User: An arginine on a strand of the target, a polymerase nucleotidyl transferase domain-containing protein, has both an aspartate and a lysine of my nanobody beside it. How does the interface form around it?

Target: MSRKNIEAEIRYITRQLIEKYSPERVILFGSAVRGDFGPDSDLDFLIIKKKTPRRRIDRMHELRDLIDYHVATDFLIYRPDEFEKRIRMGDPFLKIVLQEGKVLYG

Starting nanobody: EVQLVESGGGLVQPGGSLRLSCAASGFTIFMDTMYWVRQAPGKGLEWVSEISNVGGTTKYPDSVKGRFTISRDNAKNTLYLQMNSLRPEDTAVYYCAKISKNYILGPKMYRGQGTLVTVSS

Folding the sequences together gives this model.
């Protein structure tokens, strides 16, 4: 998949997130940001959304029902208070996402 | 919704000090780069300070470097600007600001209504 095709897919997903899901923040992270995206790579989005189901699996089902995409894509969905709590507690993964991720919305 | 409310401005003599505060709501300031900007009478907006997300790296233009200090209290979701050795040319309305990203529509600047700082004898 070419870089232009990946960037078009990111734009396609981001537009749908903004229009259909109405998140507070969308952060792209992982291989797409590092520049080492390959044929077996997933797109990785971290999303902050105020009103979401309690269970993580239900959040993913809700989102996947709303969003159309053509590349394997992983969504990590947090409520604002959940994300803030994890960051304040020193979660090393989320700190890397904040430091190295590309904020697409918010 | 994103809201920013500045306070702490006032009248001060040259050489004096003031501390400005900015109460933020609708987002968490430690996740954003935060800015102070000012607008002197009849002038455009001038950038005066920046503090990066999480890591807290600070930046200043030469006009205020060494005199102004930006800081934040993440627990109170509040941004500060300590202004020392104030000069008449520092007279301006001071705004705290953030830039919200939008990959589709482009970035948008949010700022409050500002707080007036007057430096005069």
């Amino acid at each position: 998949m070419s870089r232009k095709n990946i960037e078009a897919e990111i734009r396609y997903i981001t537009r749908q997130l903004i229009e259909k899901y109405s998140p507070e923040r969308v952060i792209l992270f992982g291989s797409a940001v590092r520049g080492d995206f390959g044929p077996d790579s997933d797109l990785d989005f971290l999303i902050i959304k105020k009103k979401t189901p309690r269970r993580r699996i239900d959040r993913m089902h809700e989102l996947r029902d709303l969003i159309d995409y053509h590349v394997a894509t992983d969504f990590l969905i947090y409520r604002p208070d959940e994300f803030e709590k994890r960051i304040r507690m020193g979660d090393p993964f989320l700190k890397i996402v904040l430091q190295e991720g590309k904020v697409l919305y918010g | 919704e994103v809201q920013l409310v500045e306070s702490g401005g006032g009248l001060v003599q040259p050489g004096g000090s003031l501390r400005l505060s900015c109460a933020a709501s609708g987002f968490t300031i430690f996740m954003d780069t935060m800015y102070w900007v000012r607008q002197a009478p009849g002038k455009g907006l001038e950038w005066v300070s920046e503090i990066s997300n999480v890591g807290g790296t600070t930046k200043y233009p030469d006009s205020v470097k060494g005199r102004f200090t930006i800081s934040r209290d993440n627990a109170k979701n509040t941004l500060y600007l300590q202004m020392n050795s104030l000069r008449p040319e520092d007279t301006a309305v001071y705004y705290c600001a953030k830039i919200s990203k939008n990959y589709i529509l482009g970035p948008k600047m949010y700022r409050g209504q500002g707080t007036l700082v007057t430096v005069s004898s």

Expert: That is target Arg25, numbering each chain sequentially rather than by an antibody scheme. It forms a salt bridge with binder Asp32 and lies near the like charge of binder Lys98. The binder's CDR1 loop rests on a neighbouring hydrophobic patch, which CDR2 also reaches. CDR3 pairs its backbone with the target's last strand and extends to a helix near the N-terminus. All structures and changes in binding here are computed, not measured.

User: What does p.Met31Leu do to the binder?

Expert: Met31 in CDR1 lies against target Ile48, Phe83 and Leu98, and its backbone hydrogen-bonds to Arg25. Predicted binding is essentially unchanged, so the starting design remains the reference, the best so far, on which each step builds. Leucine keeps every contact except Leu98, and is probably similar enough in size and hydrophobicity to stand in.

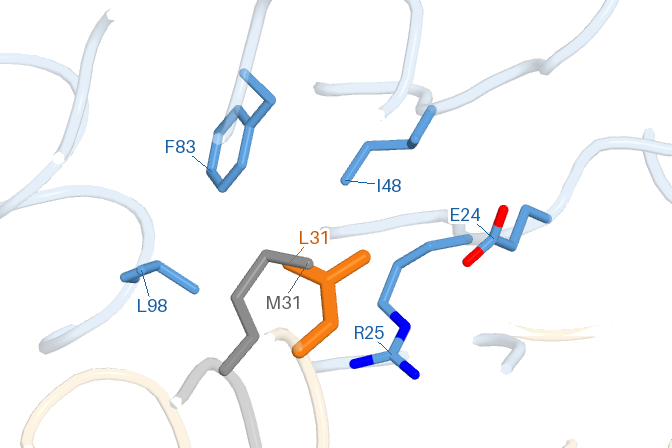
Binder p.Met31Leu, with the old side chain gray, the new one orange, and target residues including Arg25, Ile48, Phe83 and Leu98 blue. Only one of the repeated predictions is pictured each time, with dashes for its possible hydrogen bonds; the discussion ignores those that don't recur across predictions.

User: And p.Asn102Asp?

Expert: Asn102 in CDR3 rests against target Tyr105. The variant scores far below the reference, and no reliable bound structure emerges. Since aspartate has nearly the same shape, the likely cause is the added charge or the loss of the amide's hydrogen-bond donor.

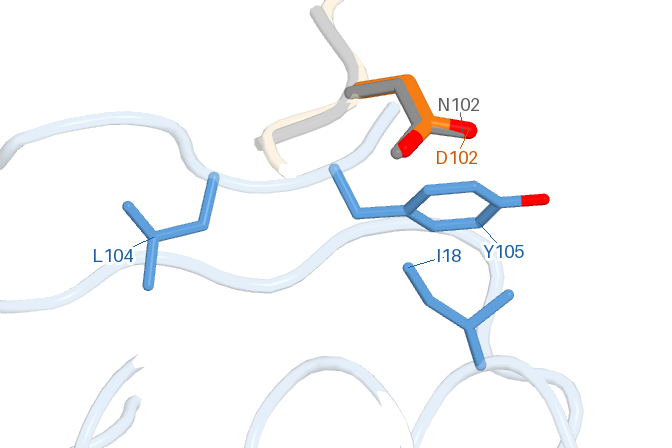
Binder p.Asn102Asp with target Ile18, Leu104 and Tyr105.

User: What about p.Tyr103Asn, next door?

Expert: Tyr103 touches target Ile10, Arg11, Lys102 and Leu104, with a hydrogen bond between its backbone and that of Leu104. Predicted binding is greatly reduced, and the nanobody's placement becomes uncertain. Asparagine presumably cannot span the gap between helix and strand as tyrosine does.

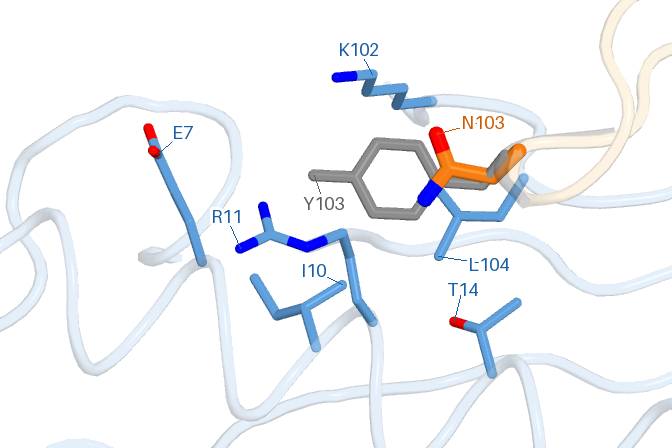
Binder p.Tyr103Asn among target Ile10, Arg11, Lys102 and Leu104.

User: How does p.Lys101Tyr fare?

Expert: Lys101 in CDR3 contacts target Val103 and pairs its backbone with Gly106. The variant outperforms the reference in silico and replaces it. Tyrosine keeps both contacts, while binder Val54 gains one with target Lys95. A ring may suit the valine's nonpolar surface better than a flexible, charged chain, though the local contacts do not explain the gain.

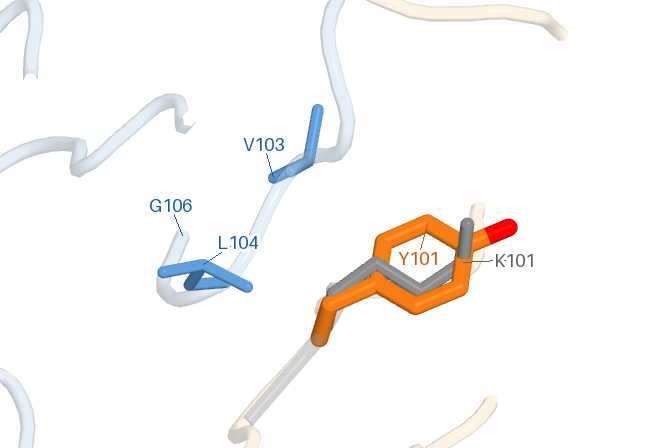
Binder p.Lys101Tyr beside target Val103, Leu104 and Gly106.

User: With Tyr101 carried forward, what does p.Met31Gln do?

Expert: In this reference, Met31 touches target Phe83 and retains its backbone bond to Arg25. The modelled interaction gets much weaker, leaving no dependable picture of the complex. Glutamine is about as long as methionine, so its polar amide is probably the difficulty on this hydrophobic patch.

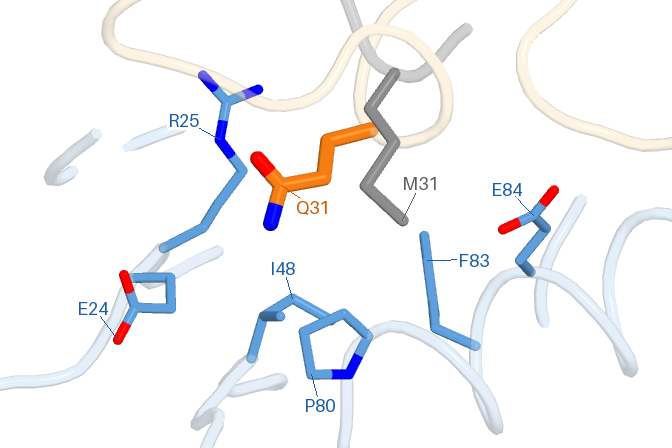
Binder p.Met31Gln near target Arg25, Ile48 and Phe83.

User: What happens with p.Tyr103Phe?

Expert: Tyr103 now touches target Thr14 as well as its earlier partners on the helix and strand. Phenylalanine underperforms by a wide margin in silico, and its contacts cannot be assigned with confidence. Only the hydroxyl is removed, which suggests that it matters, although no hydrogen bond is identified for it.

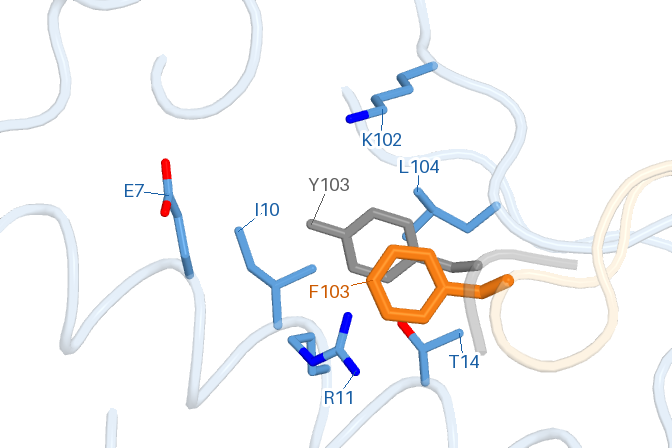
Binder p.Tyr103Phe with target Glu7, Ile10, Arg11, Thr14, Lys102 and Leu104.

User: And p.Ile104Trp?

Expert: Binder Ile104 lies against Arg11 and Arg15 on the target helix. Predicted binding falls sharply, with no trustworthy arrangement of the chains. Arginine's hydrocarbon stem can support a compact aliphatic group, whereas an indole may be too bulky here.

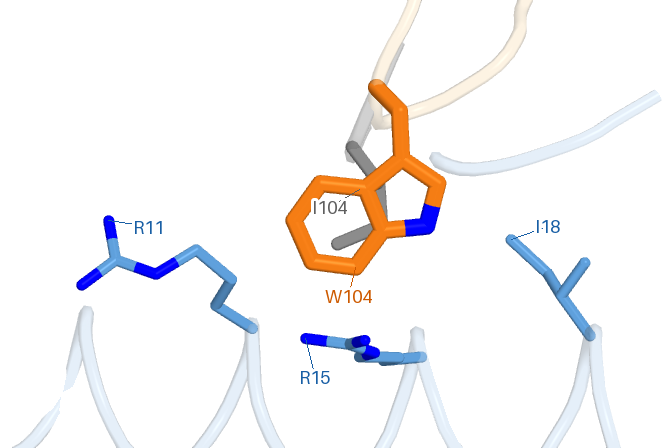
Binder p.Ile104Trp beside target Arg11, Arg15 and Ile18.

User: How does p.Asn102Trp compare with the reference?

Expert: Asn102 still sits against target Tyr105. This variant scores far lower, and its binding geometry is unresolved. Aromatic rings can stack, but there may be no room for one between binder residues whose backbones are both bonded to the target strand.

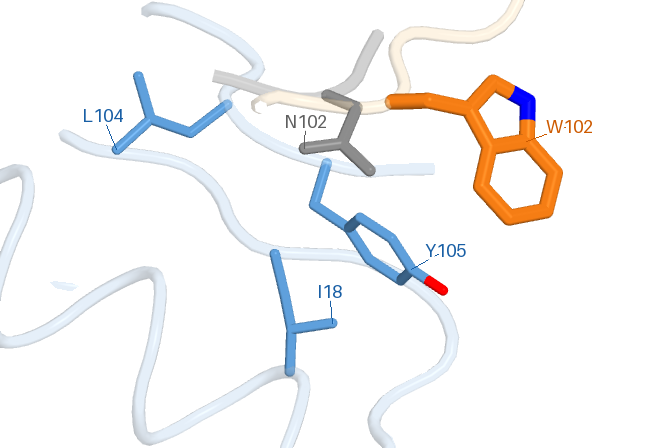
Binder p.Asn102Trp near target Ile18, Leu104 and Tyr105.

User: What does p.Tyr103Glu give?

Expert: Tyr103 links target Ile10, Arg11 and Thr14 on the helix with Lys102 and Leu104 on the strand. Predicted binding is reduced. Glutamate keeps the packing and backbone bond with Leu104 and forms a salt bridge with Lys102, but loses the helix. That charge pair may explain why it costs less than asparagine or phenylalanine.

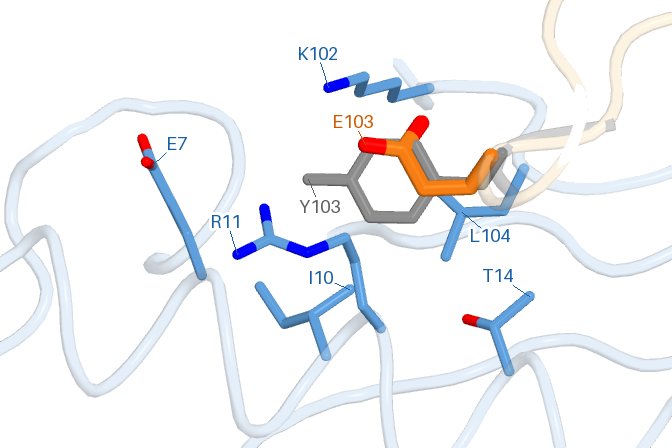
Binder p.Tyr103Glu among target Ile10, Arg11, Thr14, Lys102 and Leu104.

User: What about p.Asn102Phe?

Expert: This replaces the small amide next to target Tyr105 with a benzene ring. The modelled interaction becomes far weaker, and no convincing complex forms. As with tryptophan, a ring may crowd the site, or the loop may depend on a conformation that asparagine supports.

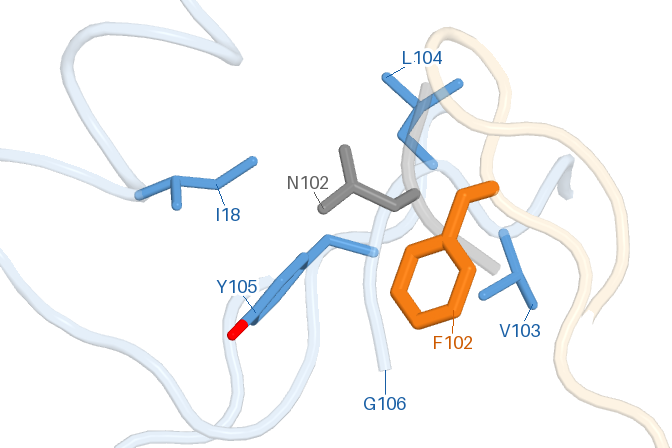
Binder p.Asn102Phe with target Ile18 and the strand from Val103 to Gly106.

User: And p.Ile99Asn?

Expert: Ile99 in CDR3 only grazes target Gly106. The variant underperforms in silico. Asparagine makes no persistent target contact, binder Tyr101 shifts from target Val103 to Leu104, and binder Tyr103 and Val54 lose target Lys102 and Lys95, respectively. These scattered changes suggest that isoleucine helps position the loop.

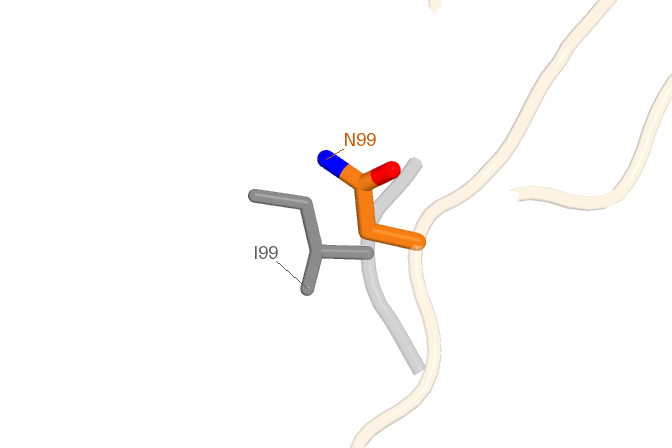
Binder p.Ile99Asn, with no target residue close enough to be drawn.

User: How does p.Met31Tyr turn out?

Expert: Met31 has its side chain on target Phe83 and its backbone bonded to Arg25. Tyrosine scores below the reference. It keeps those contacts, adds target Ile48 and Glu84, and hydrogen-bonds to the backbone of Pro80, while binder Val54 loses target Lys95. Fitting the rigid ring may displace the nanobody enough to outweigh the added contacts.

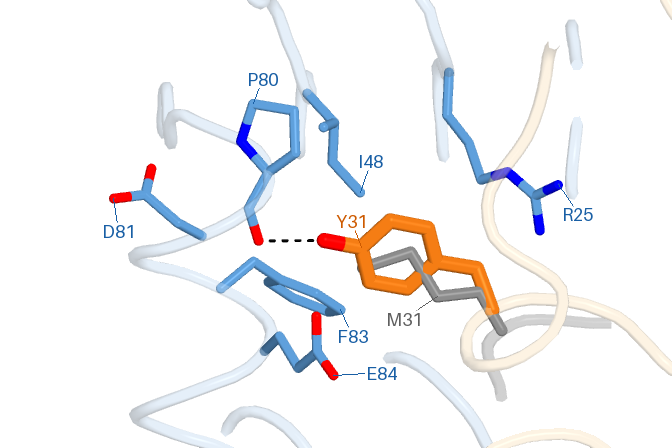
Binder p.Met31Tyr with target Arg25, Ile48, Pro80, Phe83 and Glu84.

User: What is the effect of p.Asn102Ile?

Expert: Asn102's partner is again target Tyr105. Predicted binding drops steeply, and the bound structure is too uncertain to read. Isoleucine branches close to the backbone and lacks the amide, either of which could disturb the loop's shape.

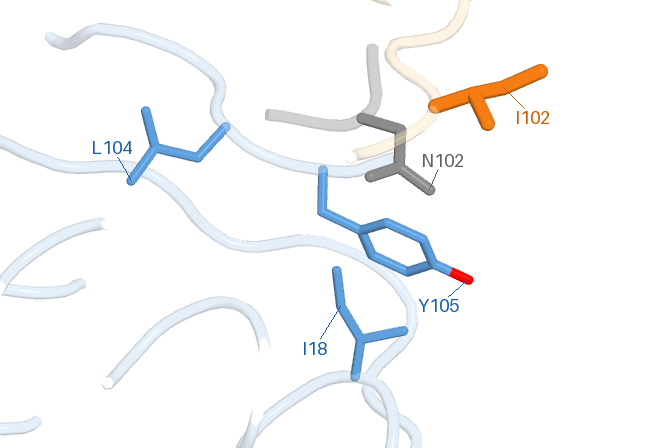
Binder p.Asn102Ile beside target Ile18, Leu104 and Tyr105.

User: And p.Ile99Thr?

Expert: Ile99 makes only glancing contact with target Gly106. The variant scores far below the reference and has no reliable placement. Threonine preserves the branching but, like asparagine, is more polar, so hydrophobic bulk may support CDR3 here. The contacts do not explain why threonine costs more.

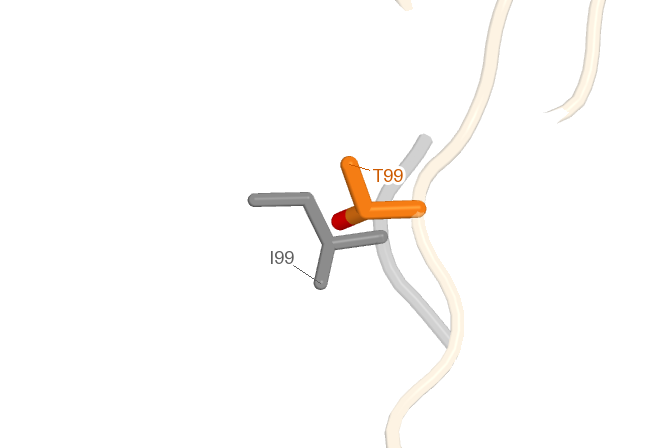
Binder p.Ile99Thr, with no target residue near enough to appear.

User: What does p.Phe30Gln do?

Expert: Phe30 in CDR1 leans on Glu84 and Ile87 of a target helix. The modelled interaction gets much weaker, with no clear docking arrangement. A flexible amide probably cannot replace the broad nonpolar face that covers Ile87.

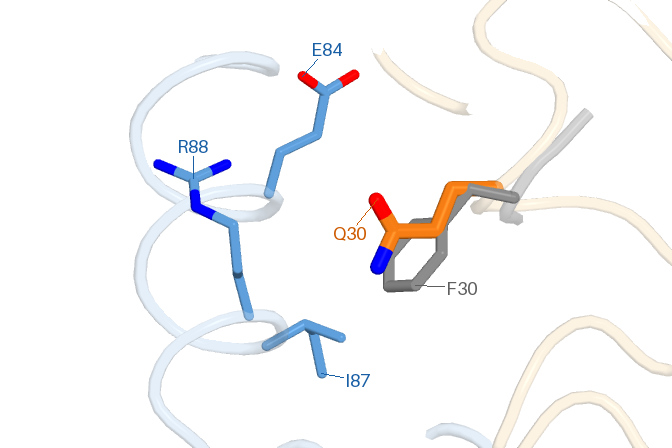
Binder p.Phe30Gln near target Glu84, Ile87 and Arg88.

User: How about p.Tyr103Trp?

Expert: Tyr103 sits between target Ile10, Arg11 and Thr14 on one side and Lys102 and Leu104 on the other. Tryptophan underperforms heavily in silico, and its position is left uncertain. Taken with phenylalanine, this suggests that the site favors tyrosine's particular shape and polar tip over aromatic character alone.

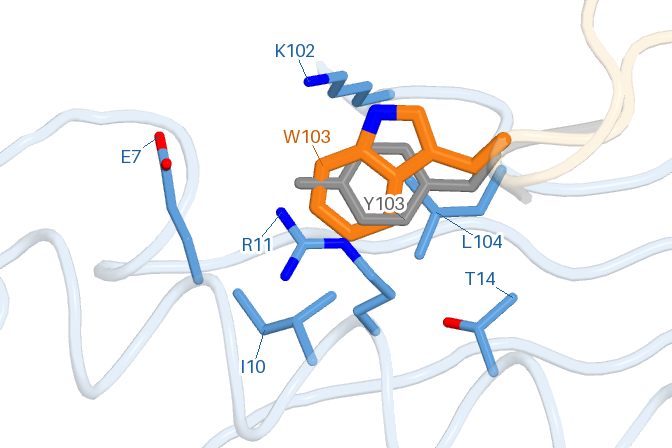
Binder p.Tyr103Trp among target Ile10, Arg11, Thr14, Lys102 and Leu104.

User: What happens with p.Thr28Arg?

Expert: Thr28 in CDR1 just brushes target Glu84. Predicted binding is improved, and this variant becomes the reference. Arginine lies along Glu84 and forms a salt bridge with it, so its reach and positive charge are the likely reasons. Binder Phe30 also gains packing with target Phe83, and binder Met31 with target Arg25 and Leu98, while binder Val54 loses target Lys95 and Leu98.

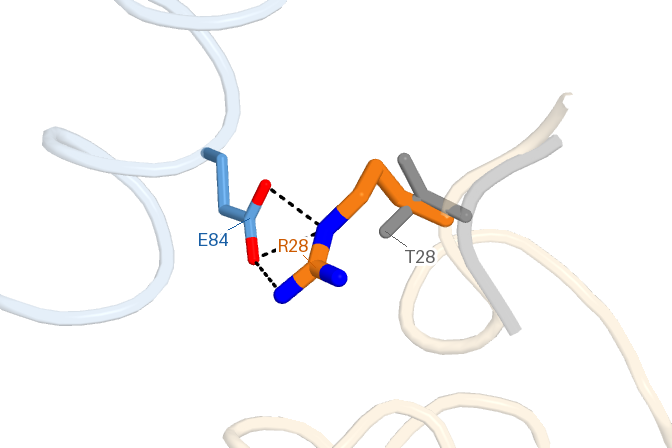
Binder p.Thr28Arg beside target Glu84.

User: With Arg28 and Tyr101 in place, what about p.Val54Phe?

Expert: Val54 in CDR2 now scarcely reaches target Gln99. The modelled interaction gets stronger, and the substitution joins the reference. Phenylalanine contacts target Ile87, Lys95, Leu98 and Gln99, probably filling a largely nonpolar space that valine is too short to occupy. This appears to outweigh losing binder Met31's contact with target Ile48 and binder Asn53's hydrogen bond to the backbone of target Leu98.

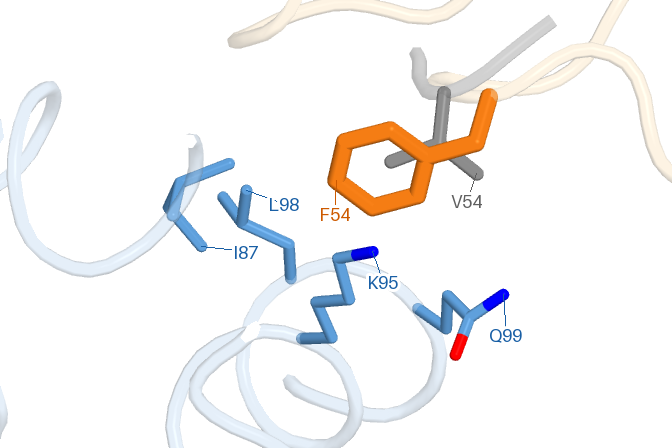
Binder p.Val54Phe with target Ile87, Lys95, Leu98 and Gln99.

User: And p.Phe30Met?

Expert: Phe30 now lies against target Phe83, Glu84, Ile87 and Leu98. Methionine scores below the reference, so phenylalanine stays. The new side chain loses Leu98 but holds the rest. Its hydrophobicity probably preserves part of the fit, while a thin, flexible chain covers the patch less fully than a ring.

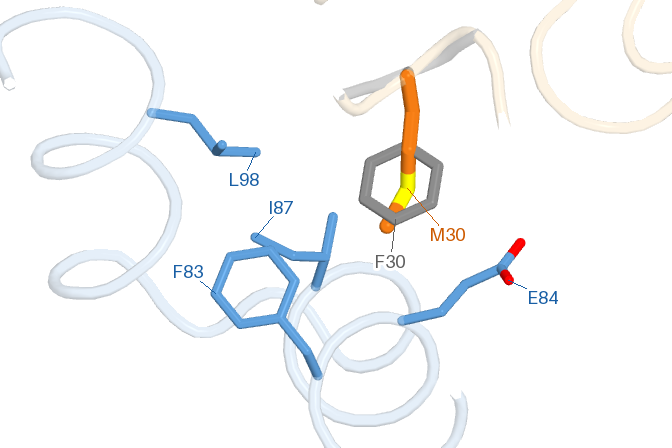
Binder p.Phe30Met with target Phe83, Glu84, Ile87 and Leu98.

User: Which design ranks highest overall?

Expert: The nanobody carrying p.Thr28Arg/p.Val54Phe/p.Lys101Tyr. Its predicted binding is greatly improved over the start, and its interface is modelled with confidence.

Its sequence: EVQLVESGGGLVQPGGSLRLSCAASGFRIFMDTMYWVRQAPGKGLEWVSEISNFGGTTKYPDSVKGRFTISRDNAKNTLYLQMNSLRPEDTAVYYCAKISYNYILGPKMYRGQGTLVTVSS

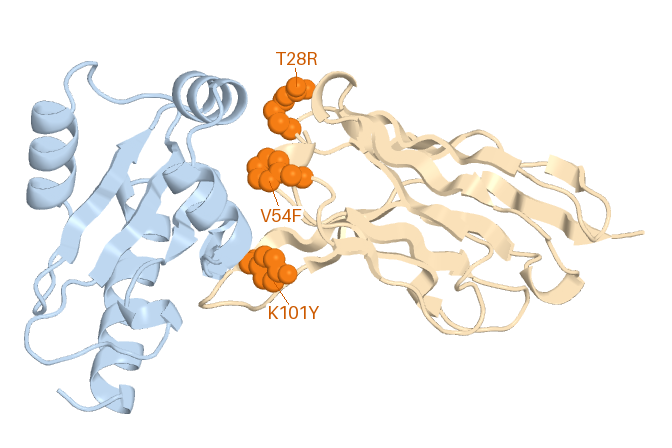
The whole final complex, with the target pale blue, the binder pale orange, and the side chains that differ from the start as orange spheres.

User: So what does this target want from a binder?

Expert: The predictions favor hydrophobic cover over target Phe83, Ile87 and Leu98, supplied by phenylalanines at binder positions 30 and 54 and a nonpolar, nonaromatic side chain at 31. Methionine serves there, and leucine does about as well in the starting design. Complementary charges flank that patch, with binder Arg28 meeting target Glu84 and binder Asp32 meeting target Arg25, although no step tests Asp32.

Along the target's last strand, they favor backbone pairing through binder positions 101 and 103, with tyrosine at both. The first lies on target Val103, and the second reaches across to the helix. Binder Asn102 is preferred beside target Tyr105, binder Ile104 against target Arg11 and Arg15, and binder Ile99 probably as support for the loop.

On the binder, the predictions argue against glutamine at 30 or 31, methionine at 30, tyrosine at 31, small polar residues at 99 and tryptophan at 104. They also disfavor every replacement tried for Asn102 and Tyr103, where even the close relatives aspartate and phenylalanine, respectively, greatly reduce predicted binding.